# Refining a minibinder against a YCII-related domain-containing protein

The target is the YCII-related domain-containing protein from Janthinobacterium sp. AD80.

Target sequence: MNDYIIFMHDDTETPVDVATPAWDSYFAMLRASGRFCGGSSIDAGVCVHRSGQAREVTPHLSGYIRVQAESIDDAKRLLIGNPVLNAGGTLEIRELPQD

Starting binder sequence: SIRKKKYIALFEKIAKLVYANAGLGSKAQIDEIEDLQLDILDEVNSRKFKKAFKDFKKLLDLIDKYLGKNSKEVREKVKEYKKILEAIN

Predicted structure:
Amino acid sequence: MNDYIIFMHDDTETPVDVATPAWDSYFAMLRASGRFCGGSSIDAGVCVHRSGQAREVTPHLSGYIRVQAESIDDAKRLLIGNPVLNAGGTLEIRELPQD
Amino acid sequence: SIRKKKYIALFEKIAKLVYANAGLGSKAQIDEIEDLQLDILDEVNSRKFKKAFKDFKKLLDLIDKYLGKNSKEVREKVKEYKKILEAIN
């Protein structure tokens, strides 16, 4: 099992409202899978750099989830039912290295 | 589009059915079902409705074969969802 972070982008074809039955159903499925490791919406932020010349805040991120999966293909299957994906939005999967 | 919305609604119903009954299939059987679900979602979002309709039929047959064998509830839901699918076109 590997750790993945999955960023939800804000590029859906139709708006995806929070606190909907579709989100409730999706998170119920994720929790029941035993592979859900947490998640949150992502809001405004700042970058900090010692010299004051920080990079730009990463744009387009609306939220994330963390999951355990055997591979990226296995992680993709955990997106079935995700309201962002169903609305045509981008899901970005990245592996988190294990210690 | 109205047709895309109807396909997404059916997709969501099927996703719930598969997830609730995933314990009835082997990992390989569930992976095959879920890979087809992902293909269908891409086809629906790309408005490839002829291909999506064909793949929905294949998906419902796989669900019946792999999960319906040991569940009357799954078999009845597959029948219901086939009717919904035919009504979209």

The structures and effects described here are all computed predictions, not measurements, and real binding may differ.

## 1. K16V

K16 sits in the binder's helix 1, where its side chain only grazed S25 and M29 of the target. The swap to valine took away a positive charge and shortened the side chain.

K16V and predicted binding to the target. Direction: none. The reference stayed as it was.

V16 kept only a slight touch on the target's M29. The lysine had little contact to lose, which probably explains the flat result.

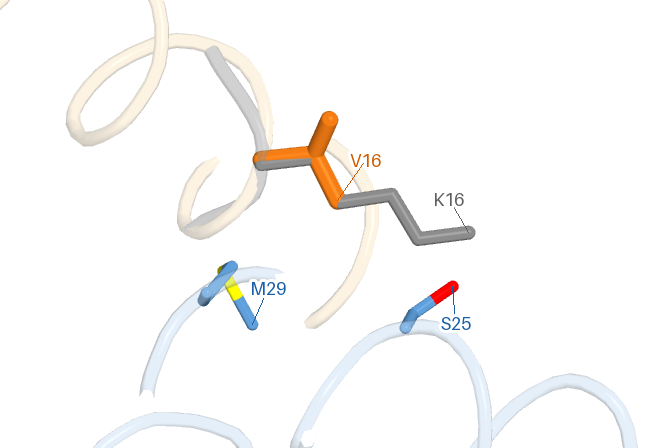
K16V on the binder, with the old side chain in gray, the new one in orange and target residues S25 and M29 in blue. These views use one predicted model apiece and draw its polar contacts as dashes; some don't hold up in repeat predictions, and the text doesn't count them.

## 2. Y19I

Y19 lies near the end of the binder's helix 1. Its side chain hydrogen-bonded to the backbone of the target's M29 and S33, and its ring rested against M29 and A32. Isoleucine is nonpolar and has no ring.

Looked at Y19I. Predicted call: reduces binding. The reference was kept.

The variant's placement on the target was too uncertain for its contacts to be read. Isoleucine can offer neither the hydrogen bonds nor the aromatic surface, and losing them is a likely reason.

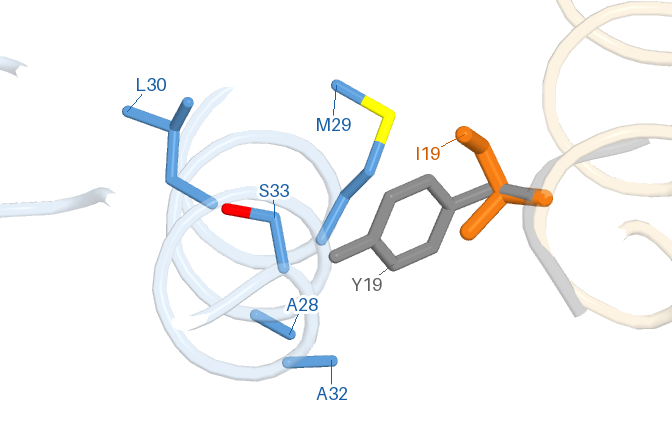
Y19I on the binder, shown with target residues A28, M29, L30, A32 and S33.

## 3. Y19W

The same tyrosine, with the same contacts to the target's M29, A32 and S33, was next swapped for tryptophan, which is also aromatic but larger.

Modeling suggested that, upon Y19W, the binder gained affinity for the target. This variant became the new reference, so W19 was carried forward.

W19 packed against the target's M29, while the tyrosine's hydrogen bonds and its contact with A32 were gone. The larger aromatic surface on M29 may be worth more here than those hydrogen bonds.

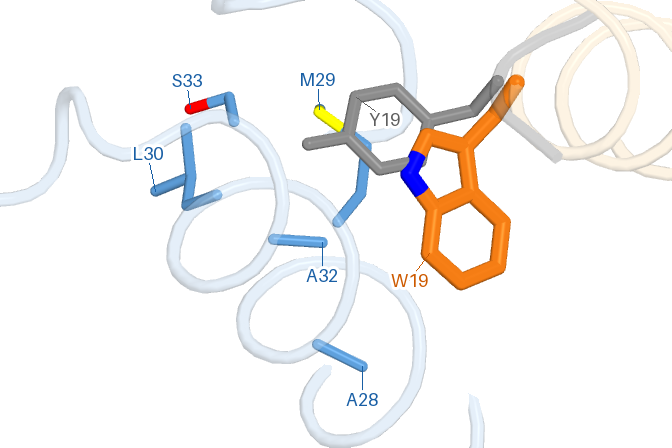
Y19W on the binder, shown with target residues A28, M29, L30, A32 and S33.

## 4. R3I/A28K

This variant joined two swaps. R3, near the start of helix 1, and A28, early in helix 2, both lacked any steady contact with the target. One swap removed a positive charge and the other added one.

R3I/A28K and predicted binding to the target. Direction: none. The reference did not change.

Neither new side chain found a steady partner. The binder's K27 did move close to the target's R35, a pairing of like charges. Both positions seem to sit too far from the target for their chemistry to matter much.

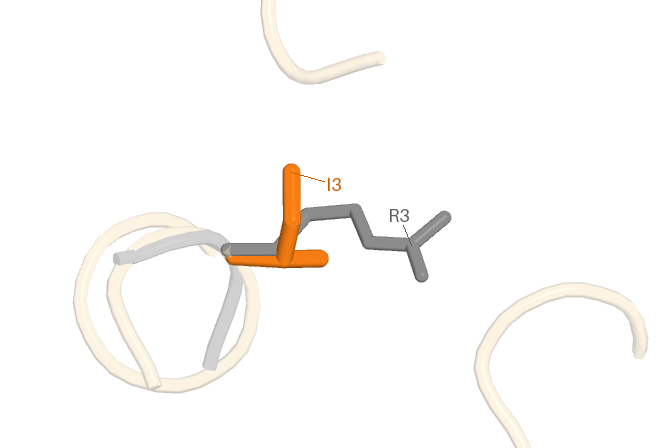
R3I on the binder, a position with no target residue close enough to be drawn.

## 5. K16Y

K16 came up again, this time with a swap to tyrosine, a bulky aromatic. In the reference, the lysine made only a faint contact with the target's S25.

Looked at K16Y. Predicted call: reduces binding. The reference was retained.

Y16 made no steady contact with the target. Losing so faint a touch hardly explains the drop, and K16V had also removed the charge without a predicted cost. The bulk of the ring is a more likely culprit than the missing charge.

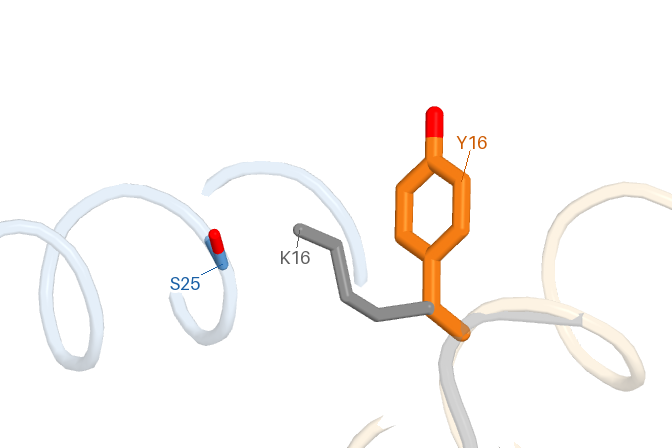
K16Y on the binder, shown with target residue S25.

## 6. D35G/L41T

Both swaps fell in helix 2. D35 formed a salt bridge with the target's R77, and L41 packed against L85 and N86. Glycine has no side chain to carry a charge, and threonine is smaller and more polar than leucine.

Modeling suggested that, upon D35G/L41T, the binder lost affinity for the target, and by a large margin. The reference stood.

The predicted placement was too unsure to show what replaced the old contacts. Losing the charge opposite R77 or the greasy surface near L85 could each have hurt, and this variant cannot separate them.

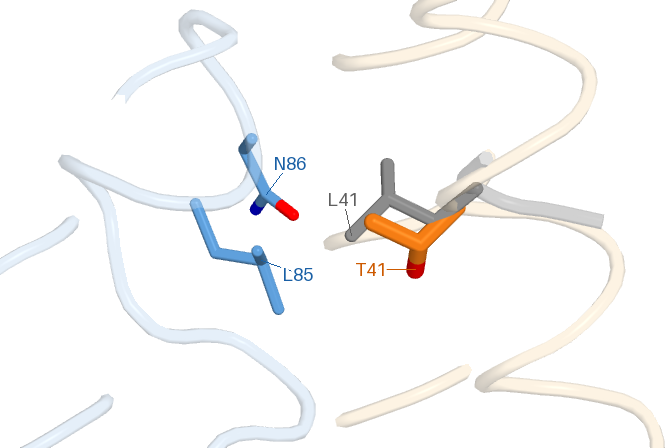
L41T on the binder, shown with target residues L85 and N86.

## 7. L41I/D64E

L41 was revisited with isoleucine, which is just as nonpolar and about the same size, but branched differently. It was paired with D64E in helix 3, a swap that kept the negative charge at a position without steady target contact.

L41I/D64E and predicted binding to the target. Direction: upward. Both swaps were carried into the new reference.

I41 packed on the target's L85 and N86 just as L41 had, and E64 still touched nothing steadily. The contacts therefore do not explain the gain, and neither swap can claim it alone.

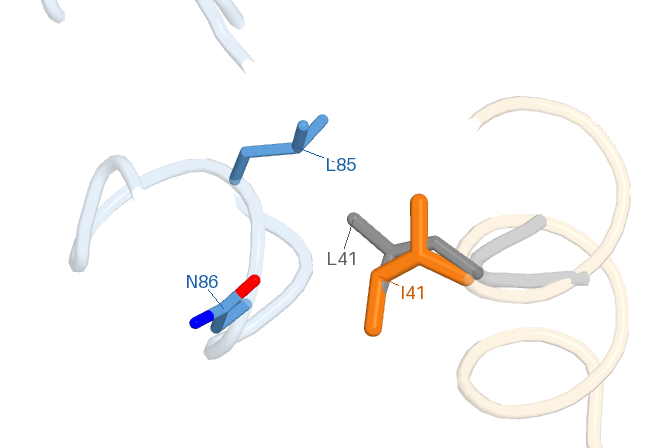
L41I on the binder, shown with target residues L85 and N86.

## 8. K4E

K4, near the start of helix 1, held a salt bridge with the target's E13. The swap to glutamate reversed its charge.

Looked at K4E. Predicted call: reduces binding. The reference remained in place.

E4 now sat near E13 with the same negative charge, and the binder's I41 lost its packing on the target's N86. Repulsion where there had been attraction is the likely reason.

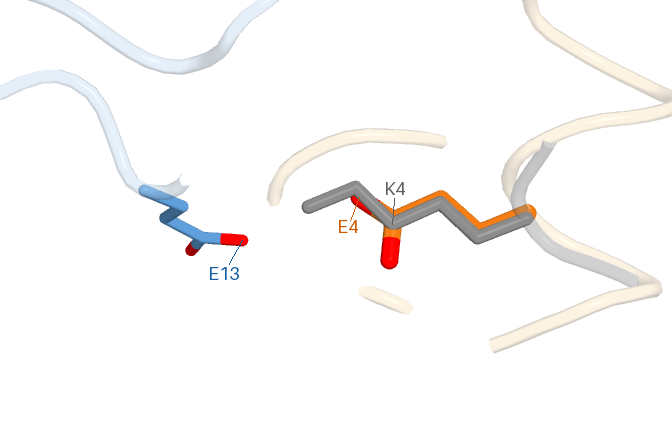
K4E on the binder, shown with target residue E13.

## 9. E12Y/R47I

E12 in helix 1 hydrogen-bonded to the target's N86. R47, in the loop after helix 2, formed a salt bridge with the target's E13. The two swaps replaced these charged residues with an aromatic and a greasy one.

Modeling suggested that, upon E12Y/R47I, the binder lost affinity for the target. The reference was unchanged.

Y12 packed on the target's A22 instead of bonding to N86, and I47 had no steady contact. An uncharged residue cannot pair with E13, which may account for part of the loss, though the share of each swap is unknown.

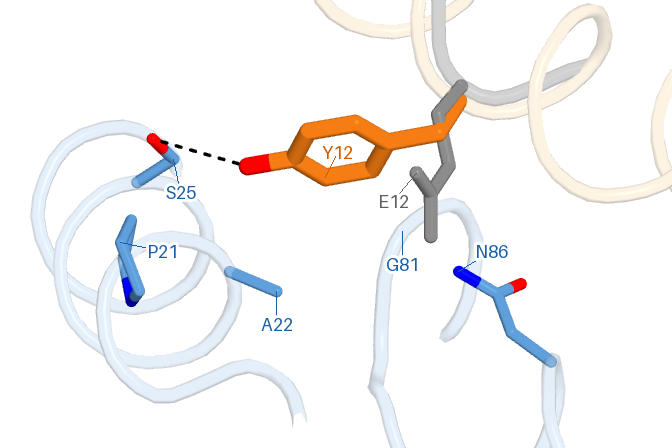
E12Y on the binder, shown with target residues P21, A22, S25, G81 and N86.

## 10. E12L

Here E12 was swapped by itself, for leucine. This gave up the hydrogen bond to the target's N86 and left R47 intact.

E12L and predicted binding to the target. Direction: none. The reference stayed in force.

L12 brushed lightly against the target's G81 and N86, and the neighboring F11 lost its packing on N86. The hydrogen bond from E12 seems to have been worth little overall.

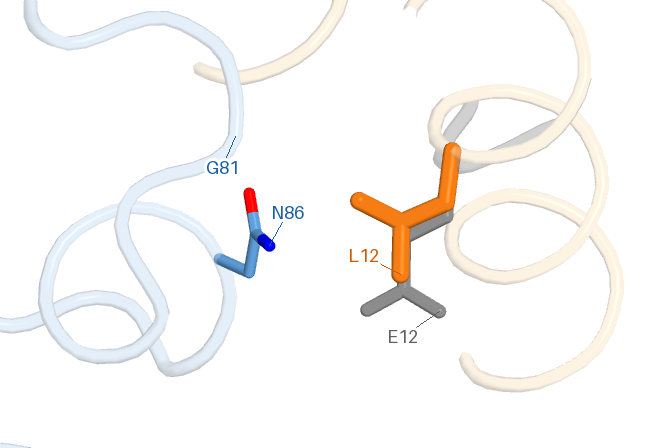
E12L on the binder, shown with target residues G81 and N86.

## 11. F11Y/D31E

F11 in helix 1 packed on the target's I80 and N86. D31 in helix 2 made a salt bridge with R77 and packed on it, despite lying near the like-charged D74. The swaps added a hydroxyl to the ring at 11 and lengthened the acid at 31.

Looked at F11Y/D31E. Predicted call: reduces binding. The reference held.

E31 kept both the salt bridge and the packing with R77, and the binder's K27 gained a salt bridge with the target's E70. Y11 kept N86 but lost I80. A polar hydroxyl may suit the nonpolar I80 poorly, though the part played by D31E remains open.

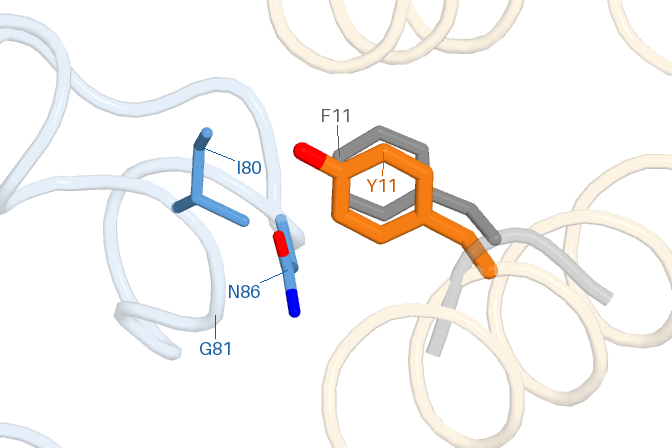
F11Y on the binder, shown with target residues I80, G81 and N86.

## 12. A15L/W19Y

A15, midway along helix 1, lightly touched the target's I80, while W19 packed on M29. This variant enlarged the first side chain and returned the second to tyrosine.

Modeling suggested that, upon A15L/W19Y, the binder lost affinity for the target. W19 and A15 both stayed in the reference.

L15 packed on I80 and Y19 still packed on M29, but the binder's F11 lost its contacts with I80 and N86. The bulkier leucine may have crowded F11 out, although the return to tyrosine could also have contributed.

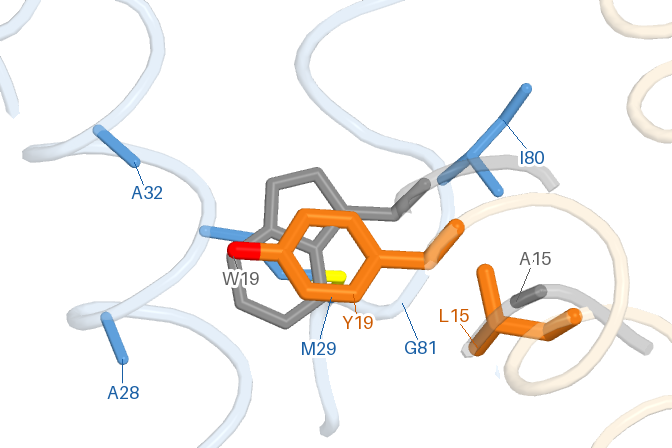
A15L/W19Y on the binder, shown with target residues A28, M29, A32, I80 and G81.

## 13. E12F/R47V

This variant again replaced both E12, which hydrogen-bonded to the target's N86, and R47, which formed a salt bridge with E13. Phenylalanine and valine are both nonpolar.

E12F/R47V and predicted binding to the target. Direction: downward, and steeply. The reference was not replaced.

F12 packed on the target's A22 and S25, while V47 made no steady contact. Since E12L alone had looked neutral, losing the glutamate is unlikely to be the whole story. The missing charge opposite E13 or the ring at 12 may be to blame.

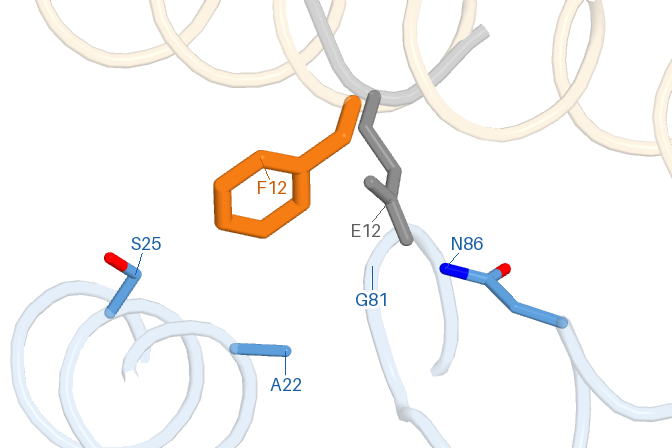
E12F on the binder, shown with target residues A22, S25, G81 and N86.

## 14. D31P

D31 was swapped alone, for proline. The aspartate's salt bridge and packing with the target's R77 were at stake, as was its uneasy closeness to D74.

Looked at D31P. Predicted call: reduces binding. The reference kept its aspartate.

P31 barely met R77, and the binder's F11 lost its packing on I80. Proline has no charge to offer R77, a likely reason for the drop, and relief from D74 evidently did not make up for it.

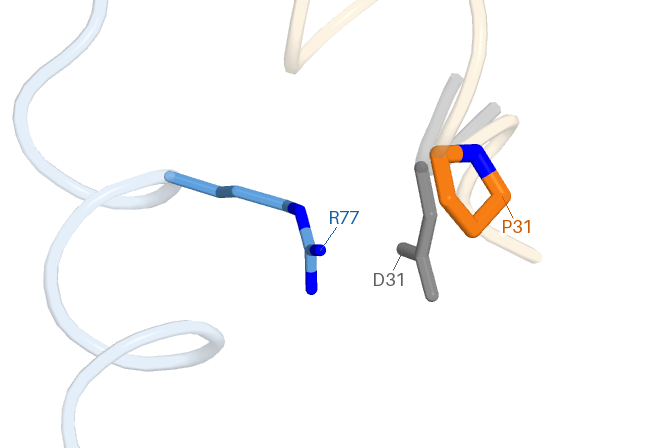
D31P on the binder, shown with target residue R77.

## 15. E34L

E34 in helix 2 packed on the target's R77 and I80. Leucine removed its negative charge and put a nonpolar side chain in its place.

Modeling suggested that, upon E34L, the binder gained affinity for the target. L34 was carried forward in the new reference.

L34 packed on the same two residues. The side chain of the binder's W19 gained a hydrogen bond to the backbone of I80, while F11 lost its packing there. A greasy side chain probably suits I80 better than a charged one.

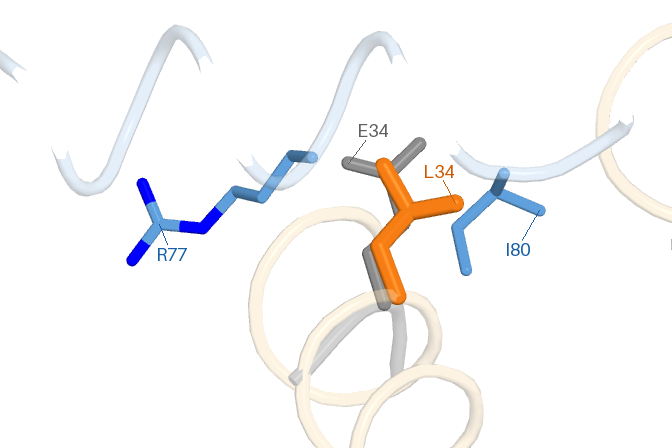
E34L on the binder, shown with target residues R77 and I80.

## 16. D31N/L38A

D31 still held its salt bridge with the target's R77, and L38, further along helix 2, packed on K76, R77 and I80. Asparagine removed the charge at 31, and alanine cut the side chain at 38 down to a stub.

D31N/L38A and predicted binding to the target. Direction: downward, by a wide margin. The reference survived.

The placement was too uncertain for new contacts to be read. Lost charge and lost nonpolar surface are both plausible causes, and they cannot be told apart here.

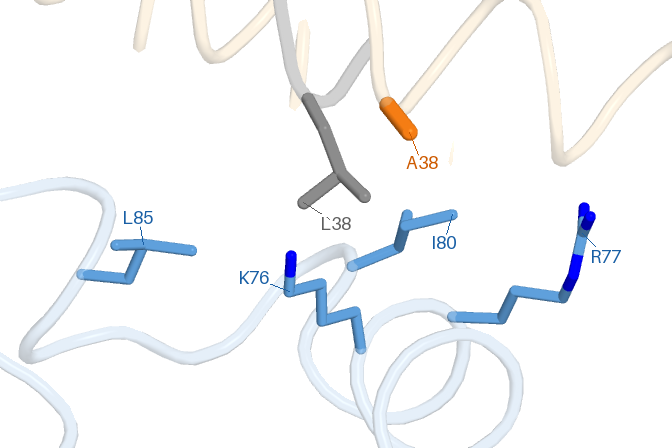
L38A on the binder, shown with target residues K76, R77, I80 and L85.

## 17. A15G

A15, which lightly touched the target's I80 and G81, was swapped for glycine, removing its small side chain.

Looked at A15G. Predicted call: reduces binding, and strongly. A15 was retained.

G15 had no steady contact with the target. The binder's W19 lost both its packing on I80 and its hydrogen bond there, and N45 lost one to the backbone of N86. Glycine makes helices more flexible, so a loosened helix 1 may be the reason.

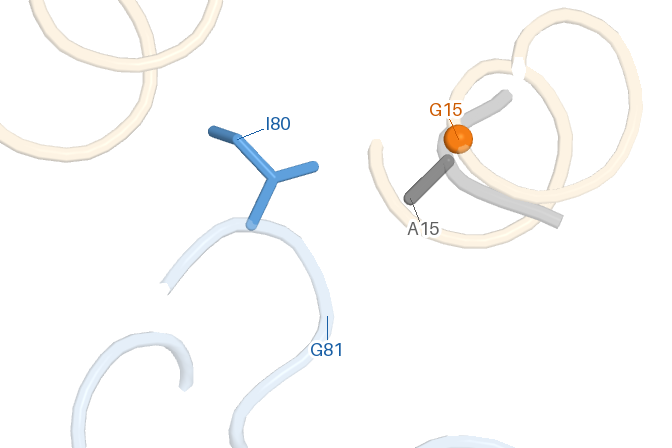
A15G on the binder, shown with target residues I80 and G81.

## The final design

The best design overall was the reference set by E34L. It carries Y19W, L41I, D64E and E34L, and its predicted binding is far better than that of the starting design.

Final binder sequence: SIRKKKYIALFEKIAKLVWANAGLGSKAQIDEILDLQLDIIDEVNSRKFKKAFKDFKKLLDLIEKYLGKNSKEVREKVKEYKKILEAIN

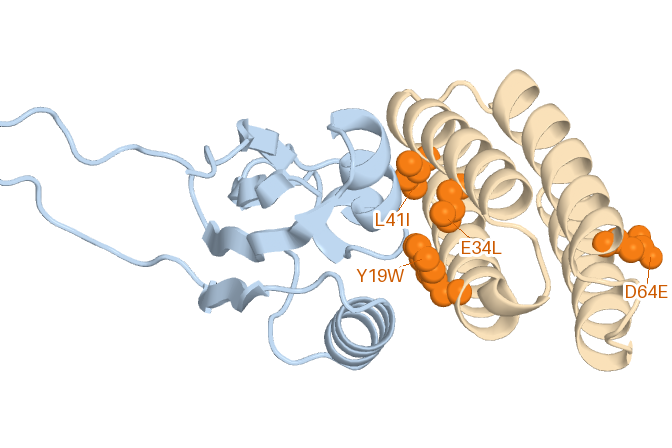
The whole final complex, with the target in pale blue, the binder in pale orange and the side chains that differ from the start as orange spheres.

## What this target wants from a binder

The predictions favor a nonpolar core with charged contacts around it. At 19, facing the target's M29 and I80, they favor a large aromatic: tryptophan did better than tyrosine, and isoleucine did worse. At 34, leucine was preferred to glutamate against I80 and R77. Position 41, against L85 and N86, accepted isoleucine in an improved pair, while threonine appeared in a much poorer one. Leucine at 38 and phenylalanine at 11 also look worth keeping, though each was tested only alongside another swap.

Charge should complement the target. Its E13 calls for a positive residue at 4, and probably at 47, where both losses came with an aromatic at 12. Its R77 favors an acid at 31, and probably at 35, which was changed only together with L41.

Small details count at 15, where alanine is the safest choice: glycine was much worse, and leucine did poorly alongside W19Y. Position 12 tolerated leucine, and 16 tolerated valine but not tyrosine. The predictions advise against reversing the charge near E13, placing proline at 31, or trimming the nonpolar side chains that meet I80 and L85.